The target is a protein-tyrosine-phosphatase from Nocardiaceae.

Target sequence: MTPIPLTSVPNLRDVGGIRTQDGAKVRSGVYYRSTDLSRLVDSDMAMLANLGIRTVYDLRTASEREAAPDVLPEGAHAVALDVLADKGIRSVPAKLLQVMTDPTIAERELGGGRAIEYFEGSYRDFVLMPSAVSSYRELFEGLASTGDTPVLVHCTTGKDRTGWATAALLLLLGVSEEDVFHDYLLTNELLLPALSGVFEAFVEAGGDRELLEPVLGVRRQYLEVSLAAVRERHGTIENYFSDGLGLDSRVQALLRERMIAD

Starting nanobody, numbered sequentially along the chain: QVQLVESGGGMVQPGGSLRLSCAASGFRFRFNDMSWVRRAPGKGPEWVSYISNDGSEKIYADSVKGRFTISRDNAKNTLYLQMNSLKPEDTALYYCARVGPDVSPLDDYWGQGTQVTVSS

The two are predicted to dock like this:
Amino acid sequence: MTPIPLTSVPNLRDVGGIRTQDGAKVRSGVYYRSTDLSRLVDSDMAMLANLGIRTVYDLRTASEREAAPDVLPEGAHAVALDVLADKGIRSVPAKLLQVMTDPTIAERELGGGRAIEYFEGSYRDFVLMPSAVSSYRELFEGLASTGDTPVLVHCTTGKDRTGWATAALLLLLGVSEEDVFHDYLLTNELLLPALSGVFEAFVEAGGDRELLEPVLGVRRQYLEVSLAAVRERHGTIENYFSDGLGLDSRVQALLRERMIAD
Amino acid sequence: QVQLVESGGGMVQPGGSLRLSCAASGFRFRFNDMSWVRRAPGKGPEWVSYISNDGSEKIYADSVKGRFTISRDNAKNTLYLQMNSLKPEDTALYYCARVGPDVSPLDDYWGQGTQVTVSS
Repeated sequence: MTPIPLTSVPNLRDVGGIRTQDGAKVRSGVYYRSTDLSRLVDSDMAMLANLGIRTVYDLRTASEREAAPDVLPEGAHAVALDVLADKGIRSVPAKLLQVMTDPTIAERELGGGRAIEYFEGSYRDFVLMPSAVSSYRELFEGLASTGDTPVLVHCTTGKDRTGWATAALLLLLGVSEEDVFHDYLLTNELLLPALSGVFEAFVEAGGDRELLEPVLGVRRQYLEVSLAAVRERHGTIENYFSDGLGLDSRVQALLRERMIAD
Repeated sequence: QVQLVESGGGMVQPGGSLRLSCAASGFRFRFNDMSWVRRAPGKGPEWVSYISNDGSEKIYADSVKGRFTISRDNAKNTLYLQMNSLKPEDTALYYCARVGPDVSPLDDYWGQGTQVTVSS
């Protein structure tokens, strides 16, 4: 995979080039992942436009989209796929700013493992919740059927909803779990530096940065919850696609054709 | 592009009053909860007050309760902080910020700030 360092679009990368277990590669220039595009500035727009993105799959809630609309590169159209629609408007711990500026509130809301439990619950929901199922079905059906690529897949920061979408796809393509986790955890290297000011403000207010890390970054244990839910409910990633998402072996073969380089 | 521009600060004697304003653009102000935060010299940020997107809920830090009033005008995309009975410990750079579950941690939470100085 290839990080693309754009200041106004953190966490941006091409997931192509990752090896499959049978020695092929995920195709480059087809599937990108990032933060939302609400902060995209003109100097970064030219670089993003040169990627030739045709479809932007926006996994955010309606509220998130209204609060911070994407700025789309030329030639791209957006498809909104609200993964968290059934969970409601409060899908992330509320009052992030209060948490960042008042360590007593931070400990009360996030401490004692509460932040971790919240995100573990979310990762189980990505596999089991009806709005997540329908959103991921539409994402992968679009990739297989329309072929309107290259695509960009994002949520707000590109770490969780996007992280599961990407992990599930890579597993279906035959990428090893080790390499899937490597791409997943790369978010901590590509996103957290853009959040250094948030951590600094919290520490200046007297907070322990360990309270924010489970919220702002990603952890191996989160993705493990999604994988466990797939094993428990469906057995295999192929069954997750077929039985869970309604994407049969024909659709899965189309995904492999479009996403794997010969 | 999200912009938050604070104004209305200045120098005032103890017991005086000031009204701060925050002009918002580049996002849908009426769908966002808002807060005021301040930073005193040599100290980290301190949360001051919160108001919900429709103005129905207002919360204040204990240090300012009864003296400060937060309000908003969604038609003008403007947030306000009325500060009465000002004390020297209120001296700080005051910022407005977007808050709530729908705000990205990558957003610029802070405006440029407006300085409030309370001294005799």

All structures and binding outcomes here are computational predictions, and none has been measured in an assay.

Trial 1 evaluates p.Asp108Trp in the binder's CDR3, and the predicted verdict is beneficial. Asp108 has no stable partner on the target, whereas the tryptophan lies against target Met100 and Val198, so the gain plausibly comes from covering nonpolar surface. The binder also shifts, which may contribute: its Arg28 gains a hydrogen bond to the backbone of target Glu66, its Tyr50 meets target Leu97, and its framework Arg39 loses a salt bridge to target Glu204. This variant becomes the best design so far.

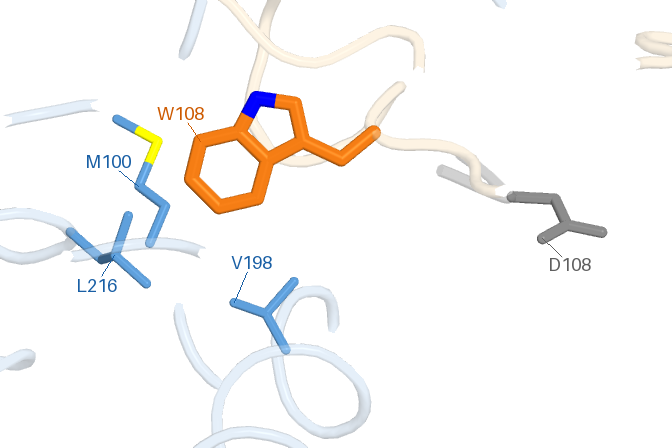
Binder p.Asp108Trp, with the old binder laid onto the new pose, shows the old side chain in gray, the new one in orange, and target Met100, Val198 and Leu216 in blue. In every panel, a dashed line is a polar contact in that particular model; the text goes by what most predictions agree on, which may be fewer bonds.

Trial 2 makes p.Glu57Gln in CDR2, which, per the model, probably does not alter affinity. The glutamate only grazes target Arg90, and the glutamine only grazes target Ile89. The charge seems to matter little at this edge of the interface, and Glu57 stays.

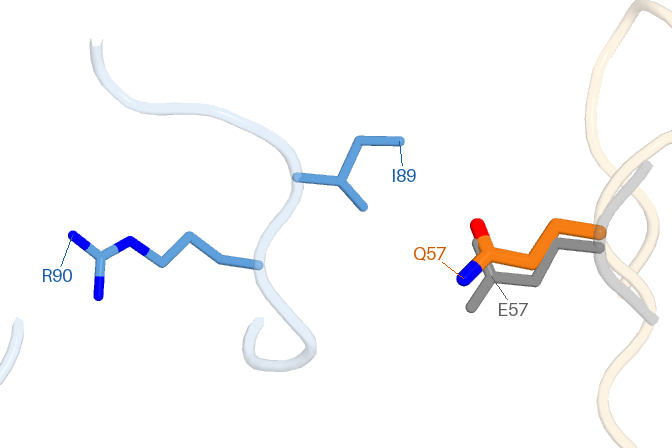
Binder p.Glu57Gln is shown beside target Ile89 and Arg90.

In trial 3, once p.Leu106Arg is introduced, binding is expected to fall far below that of the best design so far. In CDR3, Leu106 nestles among target Pro10, Thr35, Arg39, Ala194 and Leu195. Arginine forms a salt bridge with target Asp36 and a hydrogen bond to the backbone of target Ser8, but gives up Thr35, Ala194 and Leu195 and brings its positive charge close to target Arg39. Lost packing and repulsion probably outweigh the new polar bonds.

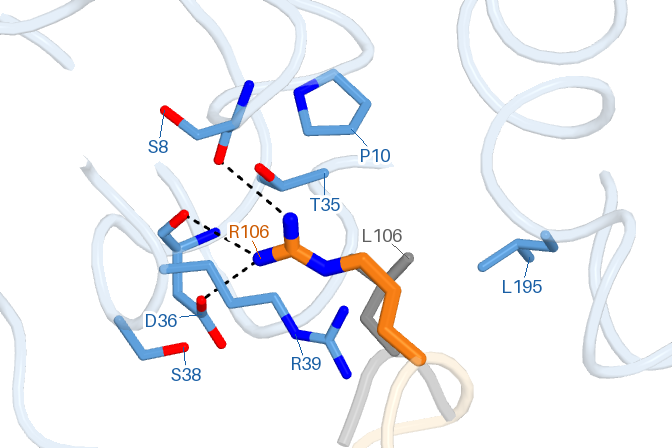
Binder p.Leu106Arg is shown among target Ser8, Pro10, Thr35, Asp36, Arg39 and Leu195.

In trial 4, p.Ser104Asp in the binder is expected to lower affinity sharply. This CDR3 serine sits just within reach of target Arg39, Thr156 and Thr157. With aspartate, the model cannot place the binder reliably, so there are no new contacts to interpret. The site may have little tolerance for added bulk or charge, even with an arginine nearby.

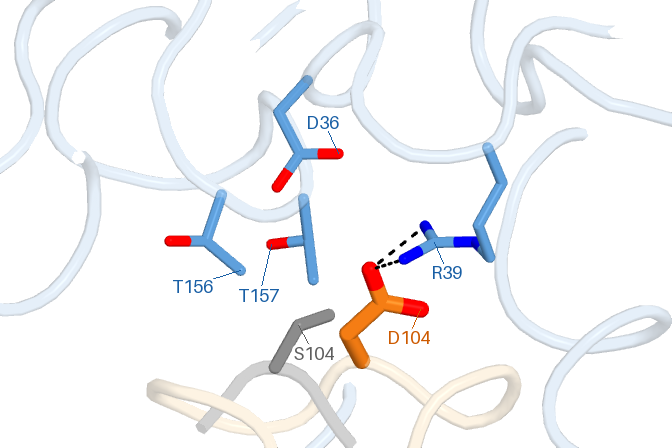
Binder p.Ser104Asp is shown with target Asp36, Arg39, Thr156 and Thr157.

If p.Ile59Arg is made, as in trial 5, the binder is predicted to bind about equally well. Either side chain at this CDR2 position rests against target Ala94, so arginine's aliphatic stem may stand in for isoleucine. The mutation is not carried forward.

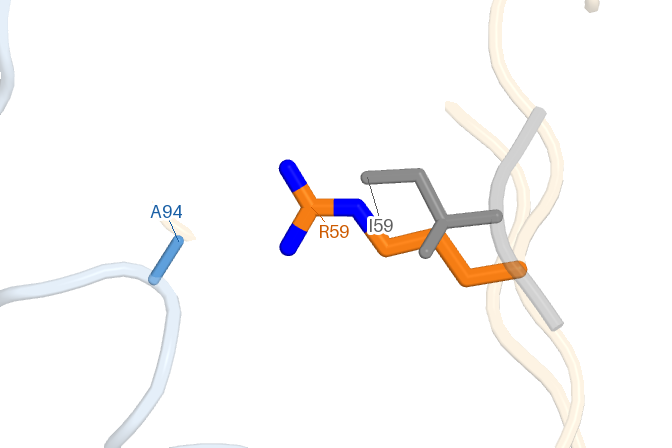
Binder p.Ile59Arg is shown next to target Ala94.

Think of p.Arg28Met, trial 6, as a large downgrade to predicted binding. From CDR1, Arg28 hydrogen-bonds to the backbone of target Glu66 and leans on target Pro69. Methionine offers a long side chain but cannot donate that bond, and the variant has no dependable modelled pose. The arginine's polar tip probably helps anchor the loop.

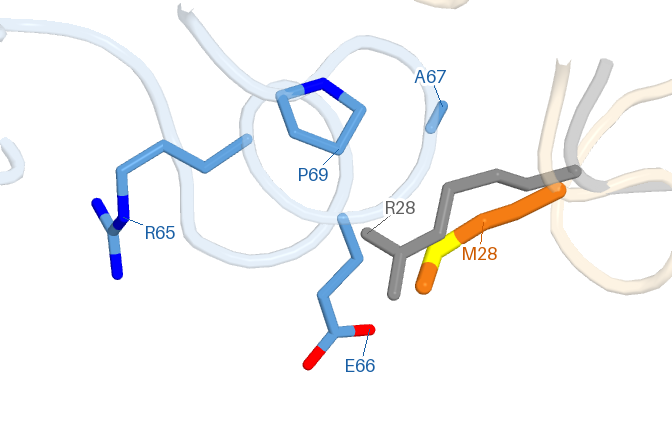
Binder p.Arg28Met is shown with target Arg65, Glu66, Ala67 and Pro69.

Trial 7 evaluates p.Asn53Ser + p.Lys58Thr + p.Ser104Ala, and the computed verdict is strongly detrimental. Neither Asn53 nor Lys58, both in CDR2, touches the target consistently, and Ser104 only brushes it. The variant's placement is too uncertain for contacts to explain the loss. Trial 4 casts suspicion on removing the serine, but no single mutation can be blamed here.

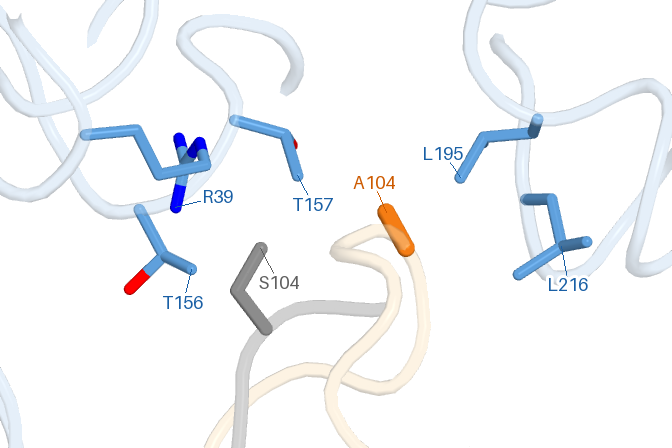
Binder p.Ser104Ala, with the variant laid onto the earlier design's pose, is shown near target Arg39, Thr156 and Thr157.

Trial 8 makes p.Leu106Phe, which, per the model, probably lowers affinity. Phenylalanine retains all of leucine's partners and adds target Leu191, while binder Tyr50 and Glu57 pick up target Ile89. These contacts do not explain the decline. Taken with the larger loss for arginine, it suggests that the pocket prefers a nonpolar side chain of leucine's size and shape.

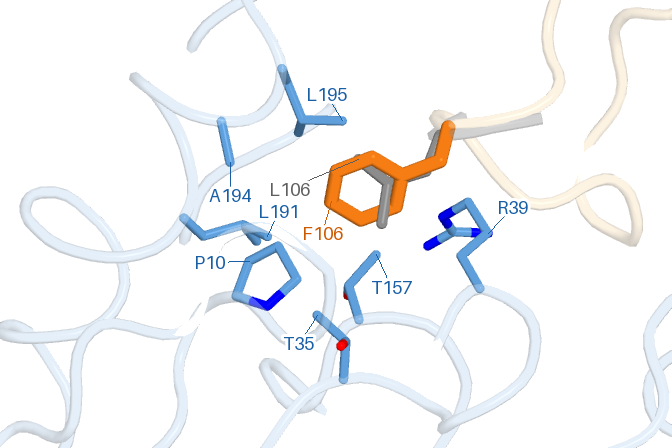
Binder p.Leu106Phe is shown among target Pro10, Thr35, Arg39, Leu191, Ala194 and Leu195.

In trial 9, once p.Arg28Asn + p.Asp33Ser + p.Tyr50Pro is applied, binding is expected to decrease steeply. The binder adopts a different pose, in which Asn28 merely skims target Ser63 and the arginine's hold on Glu66 and Pro69 is gone. Also in CDR1, position 33 goes from no lasting contact to a faint one with target Val92. In CDR2, Pro50 keeps the tyrosine's contact with target Leu97 and adds Ala94. Losing Arg28 could be enough, though proline may also strain the backbone, and the trial cannot separate these effects.

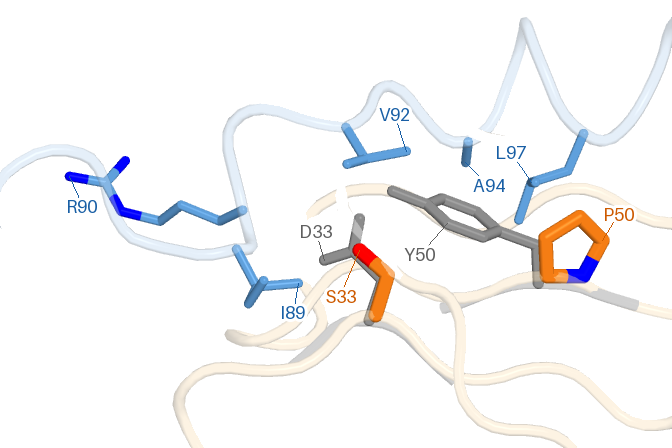
Binder p.Asp33Ser + p.Tyr50Pro, with the old binder laid onto the new pose, is shown near target Val92, Ala94 and Leu97.

In trial 10, p.Arg28Gly in the binder is expected to reduce affinity greatly. Glycine has no side chain to reach target Glu66 or Pro69, and the model settles on no trustworthy arrangement. As with methionine, the likely cause is the missing guanidinium group.

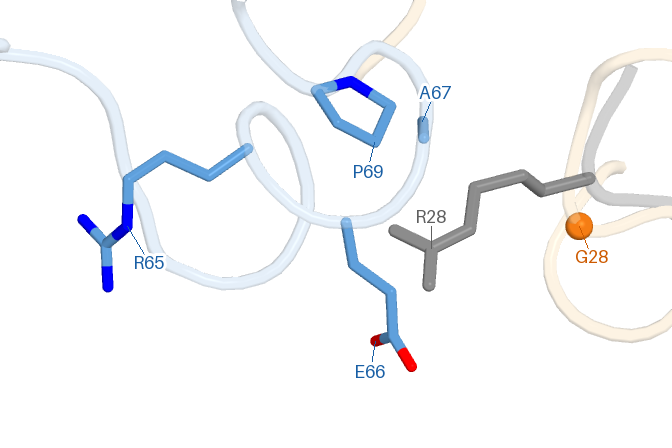
Binder p.Arg28Gly is shown with target Arg65, Glu66, Ala67 and Pro69.

If p.Asn53Lys is made, as in trial 11, the binder is predicted to bind better. Where the asparagine makes no steady contact, the longer, positive lysine forms a salt bridge with target Glu66, the likely source of the gain. Binder Arg98 also gains a hydrogen bond to the backbone of target Ala67, while binder Tyr50 and Pro101 let go of target Leu97 and Val92, respectively. Lys53 joins Trp108 in the best design so far.

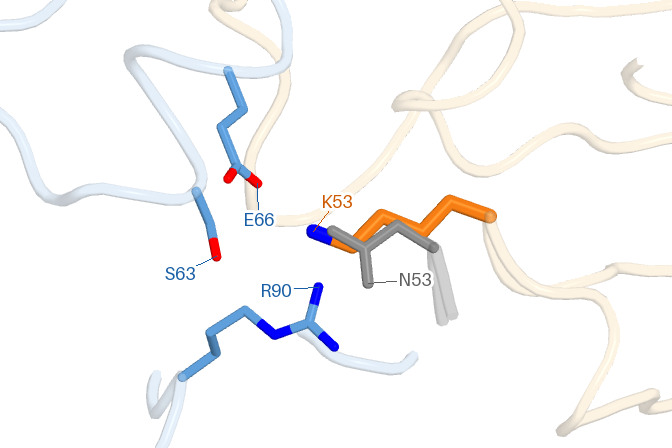
Binder p.Asn53Lys is shown with target Ser63, Glu66 and Arg90.

Think of p.Trp108Leu, trial 12, as a downgrade to modelled binding. In the best design so far, Trp108 spans target Leu96, Met100 and Val198, but leucine reaches only the latter two. Elsewhere, binder Asn32 loses target Ala67 and binder Pro45 gains target Glu204. With both aspartate and leucine ranking below tryptophan, this patch appears to reward a broad nonpolar face, and Trp108 stays.

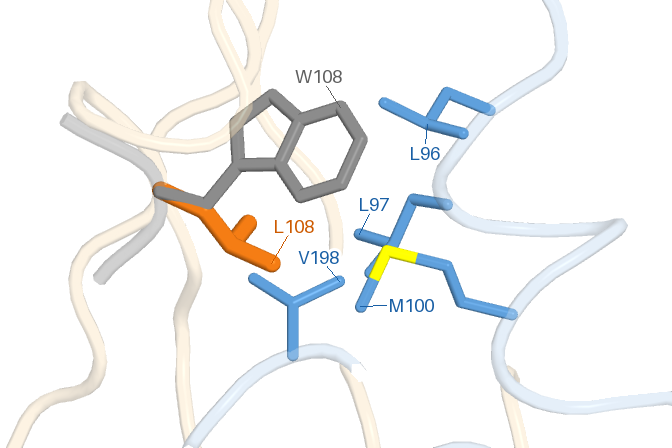
Binder p.Trp108Leu is shown against target Leu96, Leu97, Met100 and Val198.

Trial 13 evaluates p.Val99Tyr + p.Pro101Tyr + p.Asp102Asn, all in CDR3, and the predicted verdict is beneficial. Val99 touches target Leu96 and Leu97, whereas Tyr99 covers Leu97 and Met100 and hydrogen-bonds to the Leu97 backbone. Tyr101 trades proline's contact with target Pro93 for Val92 and Leu97, bonding to the Val92 backbone. Asn102 keeps the aspartate's contact with target Ser63 and adds a hydrogen bond to it. Binder Tyr50 also regains target Leu97. Tyrosine plausibly suits a surface that mixes nonpolar side chains with exposed backbone, but the credit belongs to the set, and all three mutations are kept.

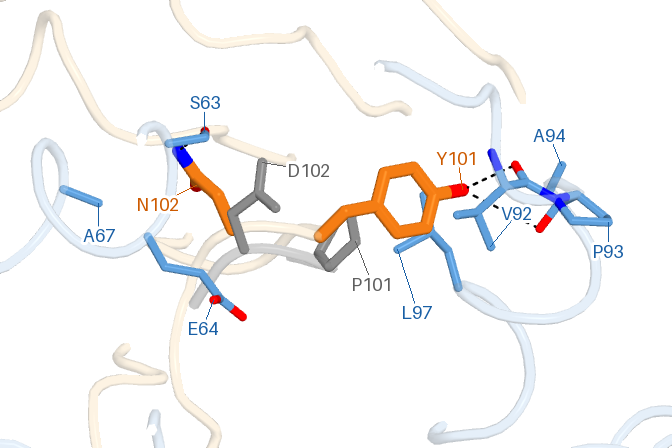
Binder p.Pro101Tyr + p.Asp102Asn is shown with target Ser63, Val92, Pro93 and Leu97.

Trial 14 makes p.Asp107Trp in CDR3, which, per the model, probably lowers affinity by a wide margin. Asp107 forms a salt bridge with target Arg39. Tryptophan lies along that arginine and hydrogen-bonds to target Ser38, but this apparently cannot replace the charge pairing, so Asp107 stays.

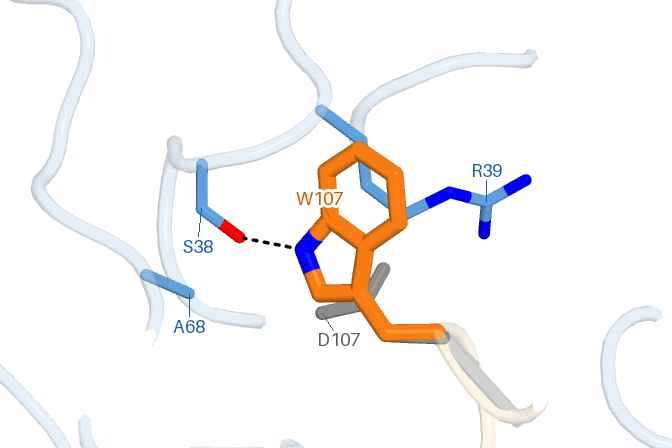
Binder p.Asp107Trp is shown with target Ser38, Arg39 and Ala68.

The best design overall is that of trial 13, which carries p.Asn53Lys + p.Val99Tyr + p.Pro101Tyr + p.Asp102Asn + p.Asp108Trp. It is predicted to bind far better than the starting design, and its interface is modelled with confidence.

Final sequence: QVQLVESGGGMVQPGGSLRLSCAASGFRFRFNDMSWVRRAPGKGPEWVSYISKDGSEKIYADSVKGRFTISRDNAKNTLYLQMNSLKPEDTALYYCARYGYNVSPLDWYWGQGTQVTVSS

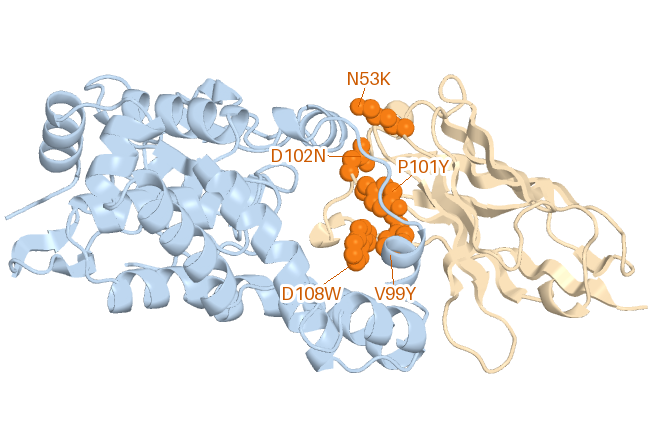
The whole final complex shows the target in pale blue and the binder in pale orange, with side chains that differ from the start as orange spheres.

The predictions favor an interface carried mainly by CDR3. They prefer leucine at binder position 106, between target Pro10 and Leu195, an acidic residue at 107 facing target Arg39, and a large aromatic at 108 over target Met100 and Val198. Binder Tyr99, Tyr101 and Asn102 are favored as a group, supplying packing and hydrogen bonds at target Leu97, Val92 and Ser63. Outside CDR3, long positive side chains suit target Glu66, with binder Arg28 engaging its backbone and Lys53 its carboxylate.

Binder positions 57 and 59 each tolerate the one substitution tried. The predictions argue against replacing Arg28, putting a positive charge or an aromatic ring at 106, trading the charge at 107 for bulk, or shrinking Trp108. They also favor leaving Ser104 alone, however light its contacts look.